A threonine sits in a surface loop of SmaPI, a protein from Serratia, offering a partner a hydroxyl to hydrogen-bond with, a methyl group to lean on and an accessible stretch of backbone. SmaPI is the target here, and the binder is a 94-residue minibinder that lays its strands across this threonine and the surface around it. Every structure and outcome described below is computed, and none is measured.

The target sequence: MASSLVLPSAQSLAGEWQVARGDTQCRVALRADKQPAANGYQLQDEQQCLQTLLTAPAAGWRPAPDGIALLQADGATLAFFSRDGDVYRHRIGDEDGLTLKALD

The starting binder: SLKIDGILTFQMEHEAEDGTPLNVIIDLFKDKDGKVRFFIIIYPKEDDPEEAEAYIEDASEKEDKKILEKFGIKLDKDLNVVEVKPGVKVLKNQ

Folding the sequences together gives this model.
């Protein structure tokens, strides 16, 4: 193994978060309750907003090496956001302006 | 072969040297510069993912390609997935 990282706890990251691109903003809850089917934790998107920003509905989340991953119900990663100061930025594929930010 | 257009998620079981059963999750993707990257999350089956050890690697490096092969994932020279061993679950972004 070239290097290893200790992931932040789900409880330390849990809370209210905003996923945004341009003028579109989605308020979601990252919960510390487990989502076993996705090998992660529960995500609440009561307005069903994330599918307007992502390729599929997000059903879960998990801490990731330098960020946060949002998950399909089966555990496939939909998006990975890397920490950049107080904001997490989606850094996979072409730059798309998608950000994740804690509201608390 | 599988083309890397977004994120490919691989899940498999492994065994630590002491016999402890492990869950392994690997996300394989292209970054903004077109480099193929992956990270690995490894944790005991009895534990939560948050207690995992995690690794971020660059799949273009020979030594890091060998790490993927240890987990049953083989890349070709163009960094496409050409072989996945039995027991490795492949999950695609829909």
């Amino acid at each position: 193994m070239a290097s290893s990282l200790v992931l932040p706890s789900a409880q330390s990251l849990a809370g209210e978060w905003q996923v945004a691109r341009g003028d579109t903003q989605c308020r979601v809850a990252l919960r510390a309750d487990k989502q076993p089917a996705a090998n992660g934790y529960q995500l609440q998107d009561e307005q069903q907003c994330l599918q307007t920003l992502l390729t599929a509905p997000a059903a879960g989340w998990r801490p990731a090496p330098d960020g946060i991953a949002l998950l399909q119900a089966d555990g496939a990663t939909l998006a990975f956001f890397s920490r950049d100061g107080d904001v997490y930025r989606h850094r996979i594929g072409d730059e798309d302006g998608l950000t994740l930010k804690a509201l608390d | 072969s599988l083309k890397i257009d977004g994120i490919l998620t691989f899940q498999m079981e492994h065994e630590a040297e002491d016999g402890t059963p492990l869950n392994v999750i690997i996300d394989l993707f292209k970054d903004k510069d077109g480099k193929v990257r992956f990270f690995i999350i490894i944790y005991p089956k009895e534990d939560d993912p948050e207690e995992a050890e995690a690794y971020i690697e660059d799949a273009s490096e020979k030594e890091d390609k060998k790490i993927l092969e240890k987990f049953g994932i083989k890349l070709d020279k163009d960094l496409n997935v050409v072989e996945v061993k039995p027991g490795v679950k492949v999950l695609k972004n829909q």

That threonine is the target's T77, and the binder's I7, T9 and D27 gather around it. Nearby, the target's L5, L7, A64, P65 and F80 form a nonpolar surface, covered by the binder's F39 and I41 from strand 3 and A54 and I56 from strand 4. The binder's F29 rests on the target's I92, while its tail runs past the target's Q72 and L78. Each variant makes one substitution in the incumbent, meaning the best design so far, and is compared with it.

The first variant carries A52D, which, from what the model says, likely has no real effect on binding. The binder's A52 lies in a loop and only grazes the target's L5, V6 and L7, and aspartate does the same. So peripheral a position can probably keep a new charge in water. The starting design remains the incumbent.

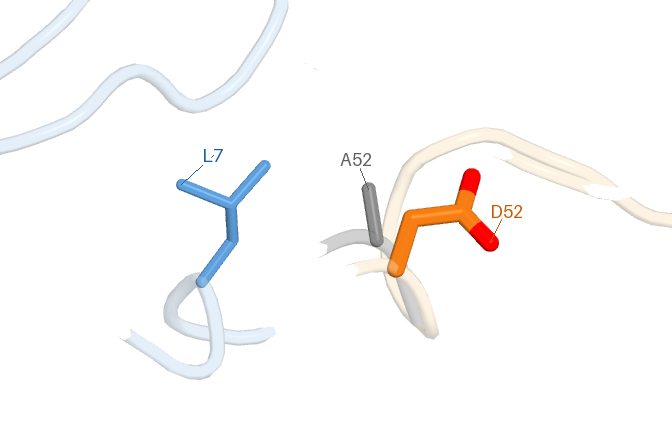
A52D beside the target's L7, with the old side chain in gray, the new one in orange and target residues in blue. The close-ups each come from a single predicted structure, whose polar contacts are dashed; some don't hold up in repeat predictions, and the text doesn't count them.

Judged against the incumbent, the K32L variant's predicted hold on the target is neither firmer nor looser. In this binder loop, lysine lies against the target's E95, whereas leucine settles against R91 and D96. Trading one set of charged neighbors for another seems to offer a nonpolar side chain little, and K32 stays.

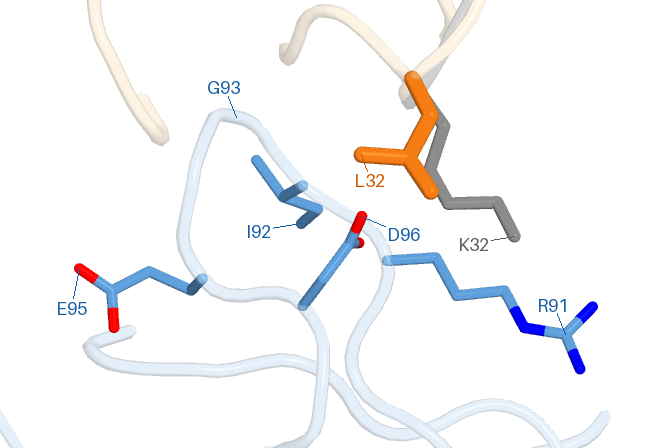
K32L with the target's R91, I92, G93, E95 and D96.

With N93Y in place, the binder is expected to bind the target about the same. The asparagine in the binder's tail hydrogen-bonds to the target's T55 and the backbone of L78. Tyrosine gives up those bonds and rests against T55, Q72 and L78, so added packing may offset the lost polar contacts. The substitution is not kept.

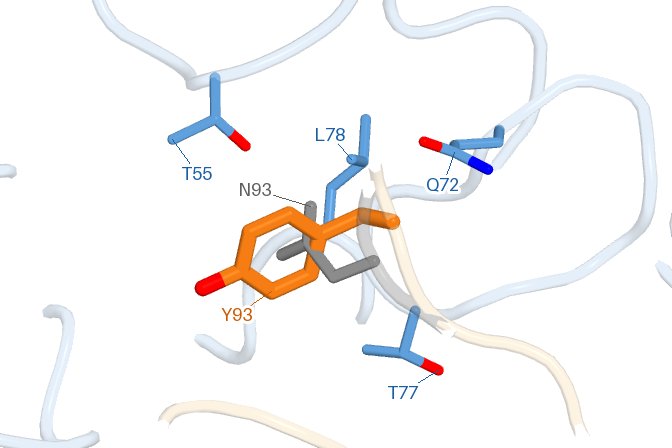
N93Y among the target's T55, Q72, T77 and L78.

With I7S, the model has the target engaged better than by the incumbent. Isoleucine on the binder's first strand touches the target's T77, A79 and I92. Serine keeps the I92 contact and hydrogen-bonds to the backbone of T77, while the binder's F29 now reaches the target's F80 and R91. A small hydroxyl probably satisfies the loop's backbone and lets its neighbors settle closer. This variant becomes the incumbent.

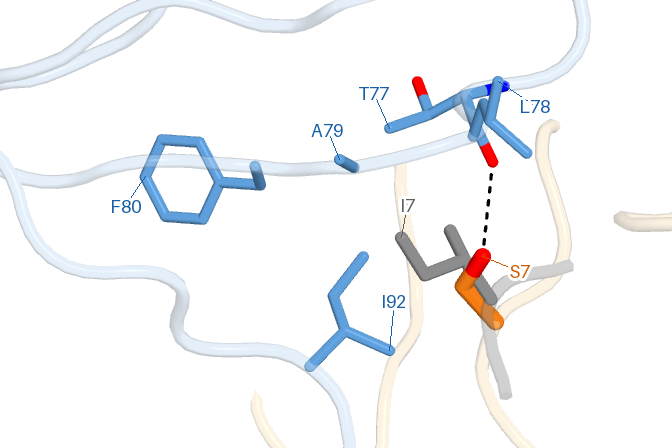
I7S with the target's T77, L78, A79, F80 and I92.

Add E46P, and recognition of the target is predicted to improve. Neither glutamate nor proline makes a lasting target contact from this binder loop, so direct contacts do not explain the result, though proline may stiffen the loop. Elsewhere, the binder's T9 gains a hydrogen bond to the target's T77 and its D31 meets the target's R91, while its D48 loses a salt bridge to the target's K34. The new incumbent carries both I7S and E46P.

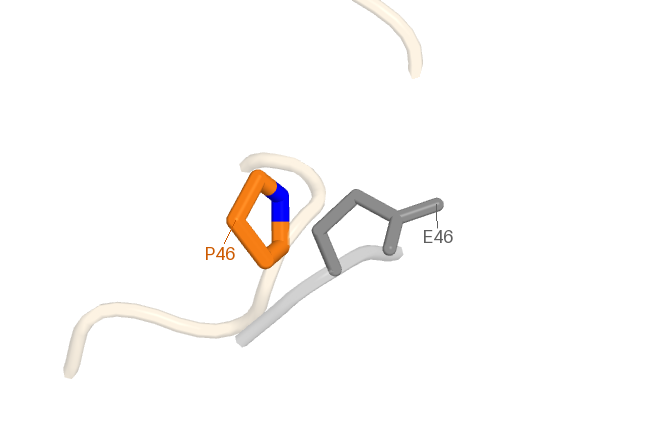
E46P, with no target residue near enough to be drawn.

The F29E variant is predicted to bind far less avidly than the incumbent. Phenylalanine on the binder's strand 2 nestles against the target's F80 and I92. With glutamate, the model finds no reliable placement for the binder, so there are no new contacts to read. The likely trouble is a charge where the target offers a greasy surface. F29 stays.

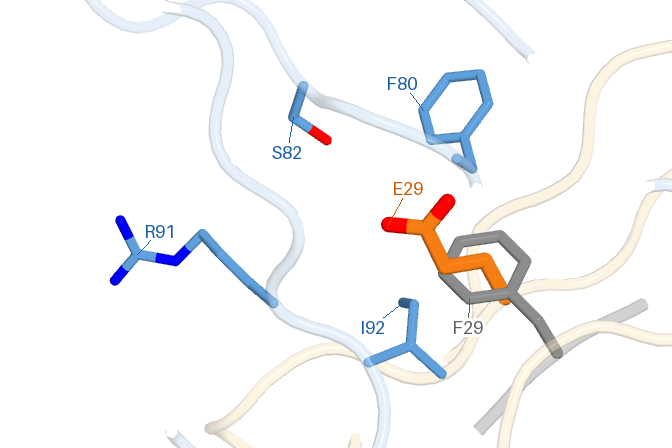
F29E with the target's F80, S82, R91 and I92.

According to the model, A54T likely diminishes binding. The binder's A54, on strand 4, pairs backbone to backbone with the target's L5 and tucks against L7 and P65. Threonine still hydrogen-bonds to the L5 backbone and touches P65, but loses L7. Its branched side chain may be too bulky where the chains run so close, and alanine is retained.

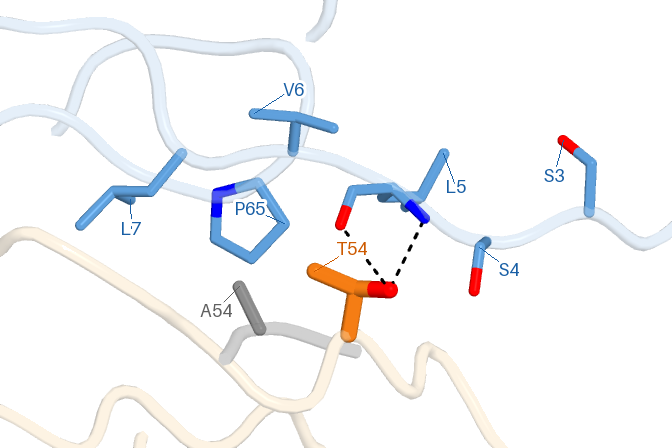
A54T alongside the target's S3 through L7 and P65.

Next to the incumbent, the I56D variant's computed hold is far looser. Farther along the binder's strand 4, isoleucine contacts the target's L5, P65 and F80, whereas aspartate merely brushes L5. The substitution removes packing and probably also leaves a carboxylate poorly hydrated beside nonpolar groups. It is discarded.

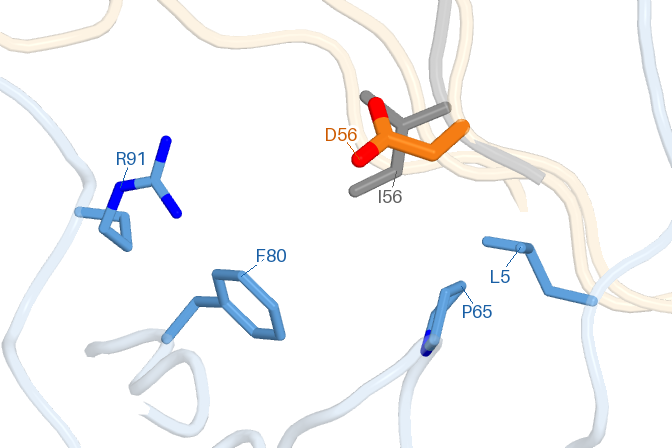
I56D with the target's L5, P65, F80 and R91.

Carrying Y43V, the binder is modelled as binding the target worse. Tyrosine reaches from the binder's strand 3 to the target's L7, while valine makes no consistent contact with the target. Valine generally suits a strand, but here it appears too short to bridge the gap, so the incumbent keeps Y43.

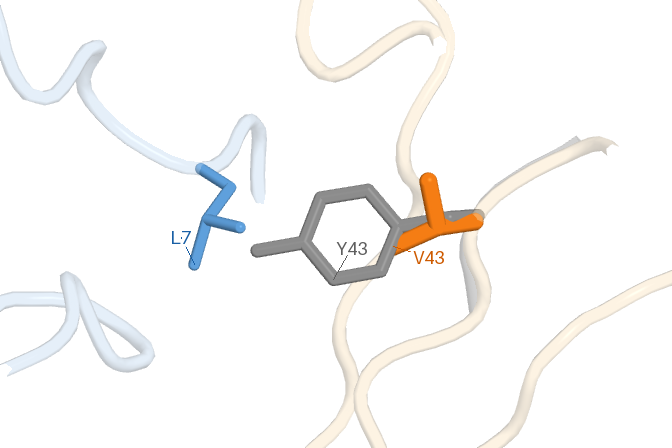
Y43V near the target's L7.

With F39I, the target is predicted to be engaged about as well as by the incumbent. The phenylalanine on the binder's strand 3 covers the target's A64, P65 and F80. Isoleucine lets go of A64 but holds P65 and F80, which suggests that nonpolar bulk matters more here than an aromatic ring. With nothing gained, F39 stays.

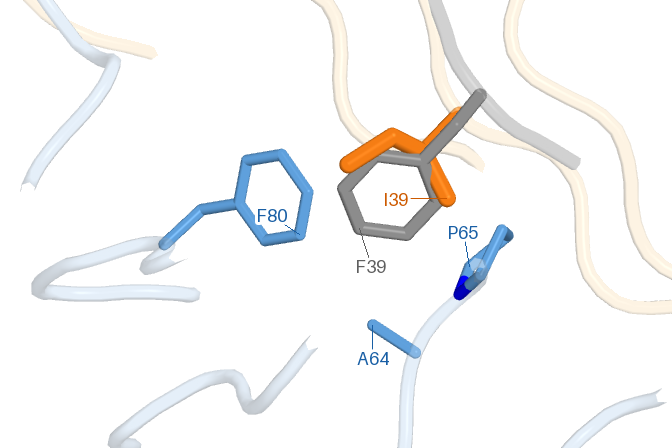
F39I with the target's A64, P65 and F80.

Should I41V be made, recognition of the target is expected to deteriorate. The binder's I41, also on strand 3, spans the target's L7 and P65, and valine reaches only L7. The side chains are both nonpolar and branched, differing by a single carbon, so the lost reach is the likely cost. The incumbent is unchanged.

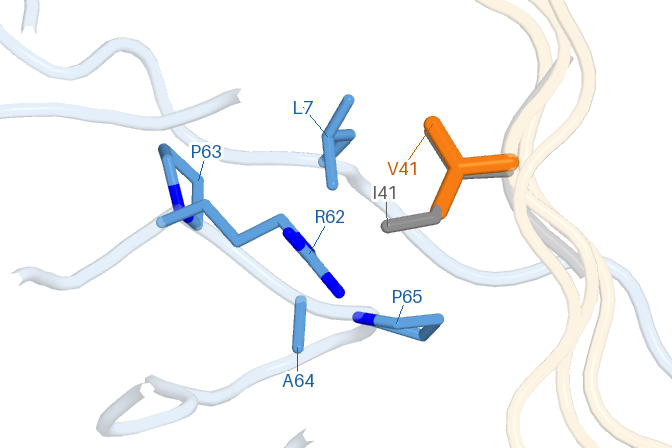
I41V with the target's L7, R62, P63, A64 and P65.

The L91F variant is likely, by the model's account, to bind far less avidly than the incumbent. Leucine on the binder's strand 7 fits against the target's D74, G75 and A76. Phenylalanine keeps only A76, and other contacts go too, including that of the binder's F29 with the target's F80. The rigid ring may fit this loop poorly and push the binder out of position. L91 is retained.

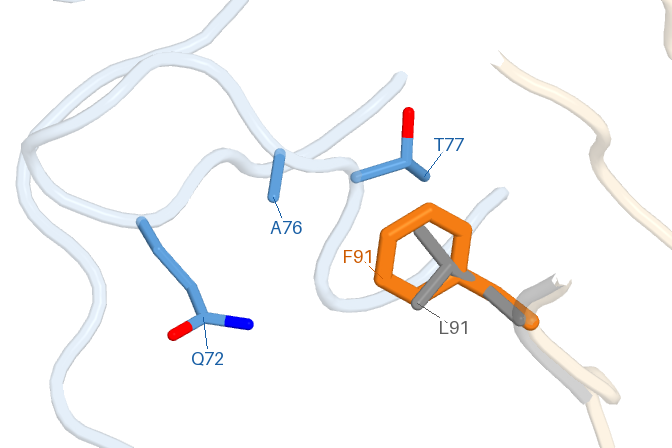
L91F with the target's Q72, A76 and T77, the old binder superimposed on the new pose.

The model indicates that T9L likely diminishes binding greatly. On the binder's first strand, threonine rests on the target's A76 and hydrogen-bonds to both the backbone and the side chain of T77. The leucine variant yields no trustworthy arrangement of the complex. Leucine is larger and has no hydroxyl, and either difference could spoil this close polar fit. T9 stays.

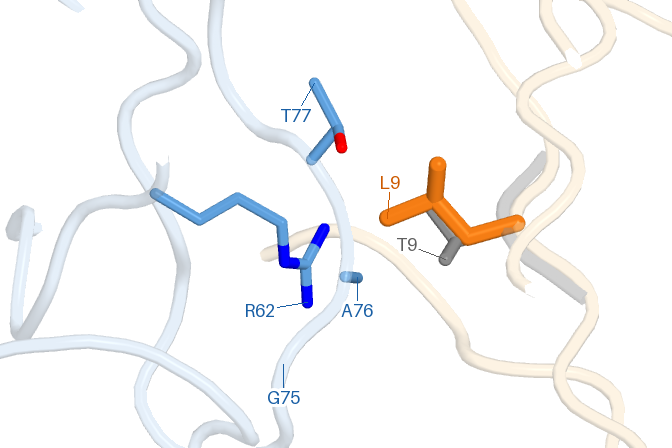
T9L superimposed on the earlier design's pose, with the target's R62, G75, A76 and T77.

Set against the incumbent, the I56Q variant has a looser predicted hold. Glutamine preserves this binder position's contact with the target's L5 but loses P65 and F80. The setback is milder than with aspartate, plausibly because glutamine is uncharged and has a longer stem to pack with. Neither polar residue stands in for isoleucine, which remains.

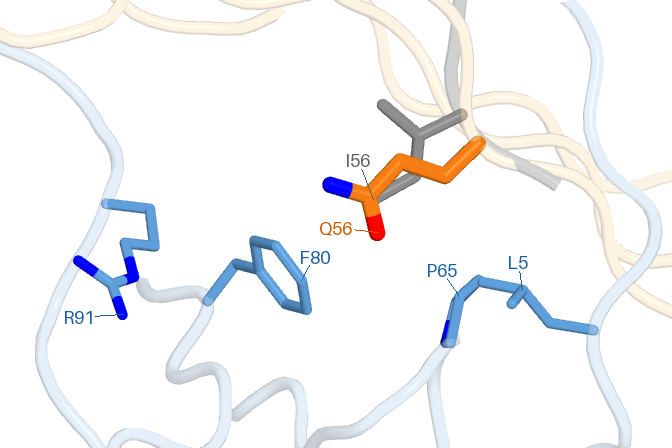
I56Q with the target's L5, P65, F80 and R91.

With Q94N in place, the modelled binder plausibly binds the same. At the binder's C-terminus, either residue leans on the target's Q72 and hydrogen-bonds to it through the binder's backbone. That bond should care little about a slightly shorter side chain. The substitution is not carried forward.

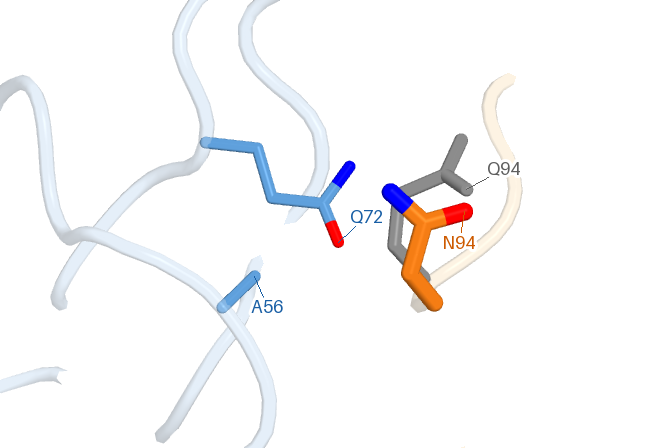
Q94N near the target's A56 and Q72.

With F29V, the computed engagement of the target is far worse than the incumbent's. Where the binder's phenylalanine presses on the target's F80 and I92, valine only skims R91 and I92. Taken with the glutamate variant, this suggests that avoiding a charge is not enough, and that the position needs a large nonpolar side chain. F29 again stays.

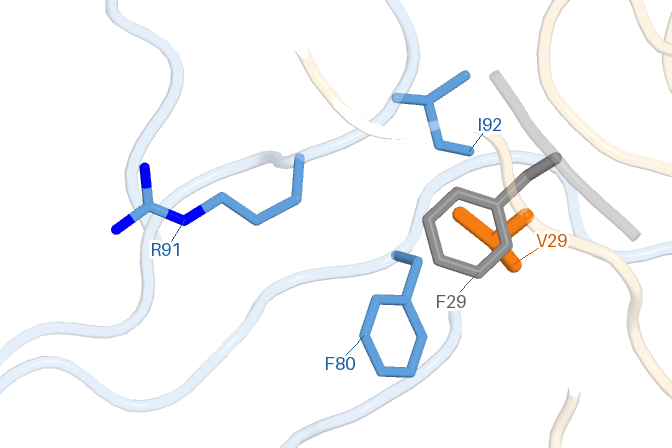
F29V with the target's F80, R91 and I92.

Make S7I, restoring the original residue, and predicted recognition deteriorates sharply. Isoleucine touches the target's T77 and I92 but cannot supply serine's hydrogen bond to the T77 backbone. The binder also loses its D31 salt bridge and K32 backbone pairing with the target's R91. The preference for serine thus holds with P46 present as well, and S7 is kept.

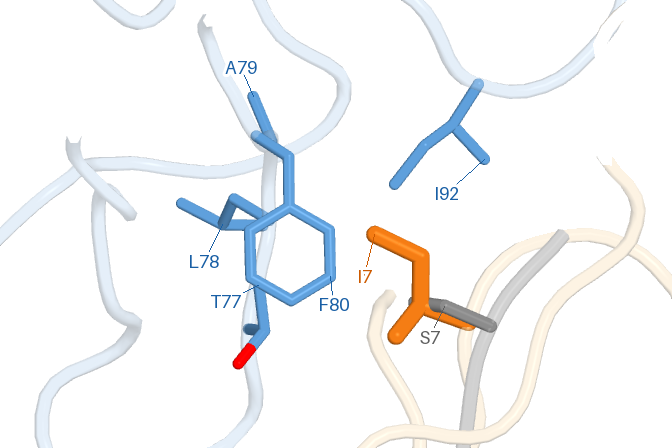
S7I with the target's T77, L78, A79, F80 and I92.

The I25L variant is expected to bind less avidly than the incumbent. Both isomers lie against the target's R62 from the binder's strand 2, so the local contact does not explain the difference. Isoleucine's branching near the backbone generally favors strands, which may contribute. The incumbent retains I25.

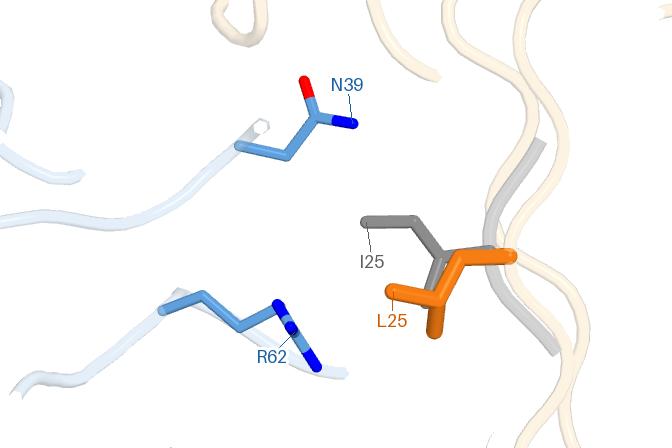
I25L with the target's N39 and R62.

From what the model says, I41T likely weakens binding a great deal. The binder's isoleucine contacts the target's L7 and P65, while threonine hardly reaches L7. Threonine is about the size of valine yet brings a larger setback, so a hydroxyl on this nonpolar surface probably adds to the cost of shortening. It is not adopted.

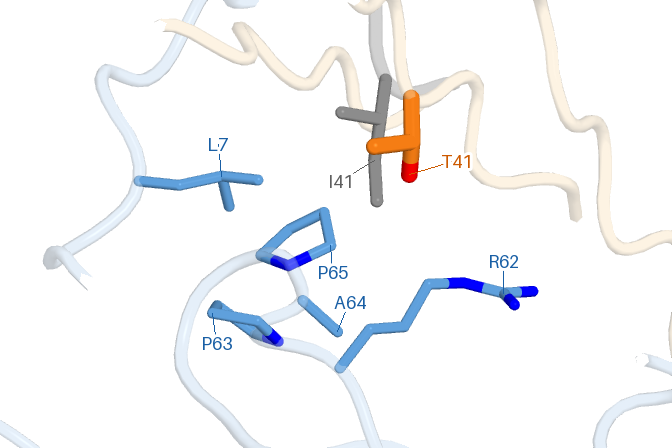
I41T with the target's L7, R62, P63, A64 and P65.

The best design overall is the starting binder with I7S and E46P. It is predicted to bind far better than the start, and its interface is modelled with confidence.

Its sequence: SLKIDGSLTFQMEHEAEDGTPLNVIIDLFKDKDGKVRFFIIIYPKPDDPEEAEAYIEDASEKEDKKILEKFGIKLDKDLNVVEVKPGVKVLKNQ

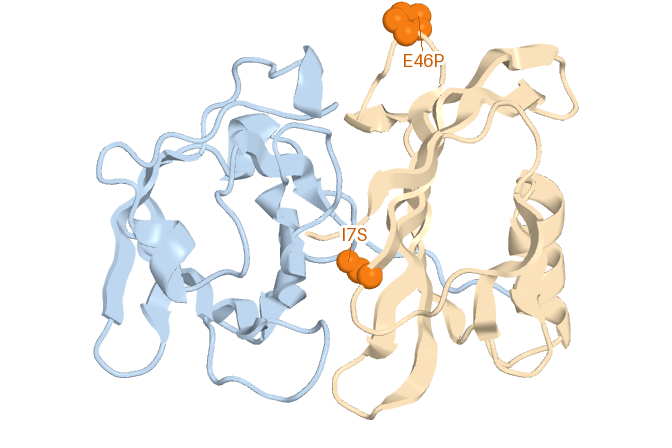
The whole final complex, with the target in pale blue, the binder in pale orange and the side chains that differ from the start, S7 and P46, as orange spheres.

Around the target's T77, the predictions favor small side chains that can hydrogen-bond: serine at binder position 7 and threonine at 9. Larger nonpolar residues fare poorly at both. Against the neighboring stretch from D74 to A76, they strongly prefer leucine to phenylalanine at binder position 91.

Over the target's L5, L7, P65, F80 and I92, they favor hydrophobic side chains sized to the gap. On the binder, that means phenylalanine at 29, isoleucine at 41 and 56, tyrosine's reach at 43, and a small alanine at 54, where the backbones pair. Position 39 accepts phenylalanine or isoleucine. Isoleucine at 25 and proline at 46 are also preferred, for less evident reasons, while loop positions 32, 52, 93 and 94 tolerate the substitutions tried.

The changes to avoid, by these predictions, are putting charged or polar groups on the target's nonpolar surface, trimming the binder's side chains at 29, 41 and 43, and adding bulk against the loop that carries the target's T77.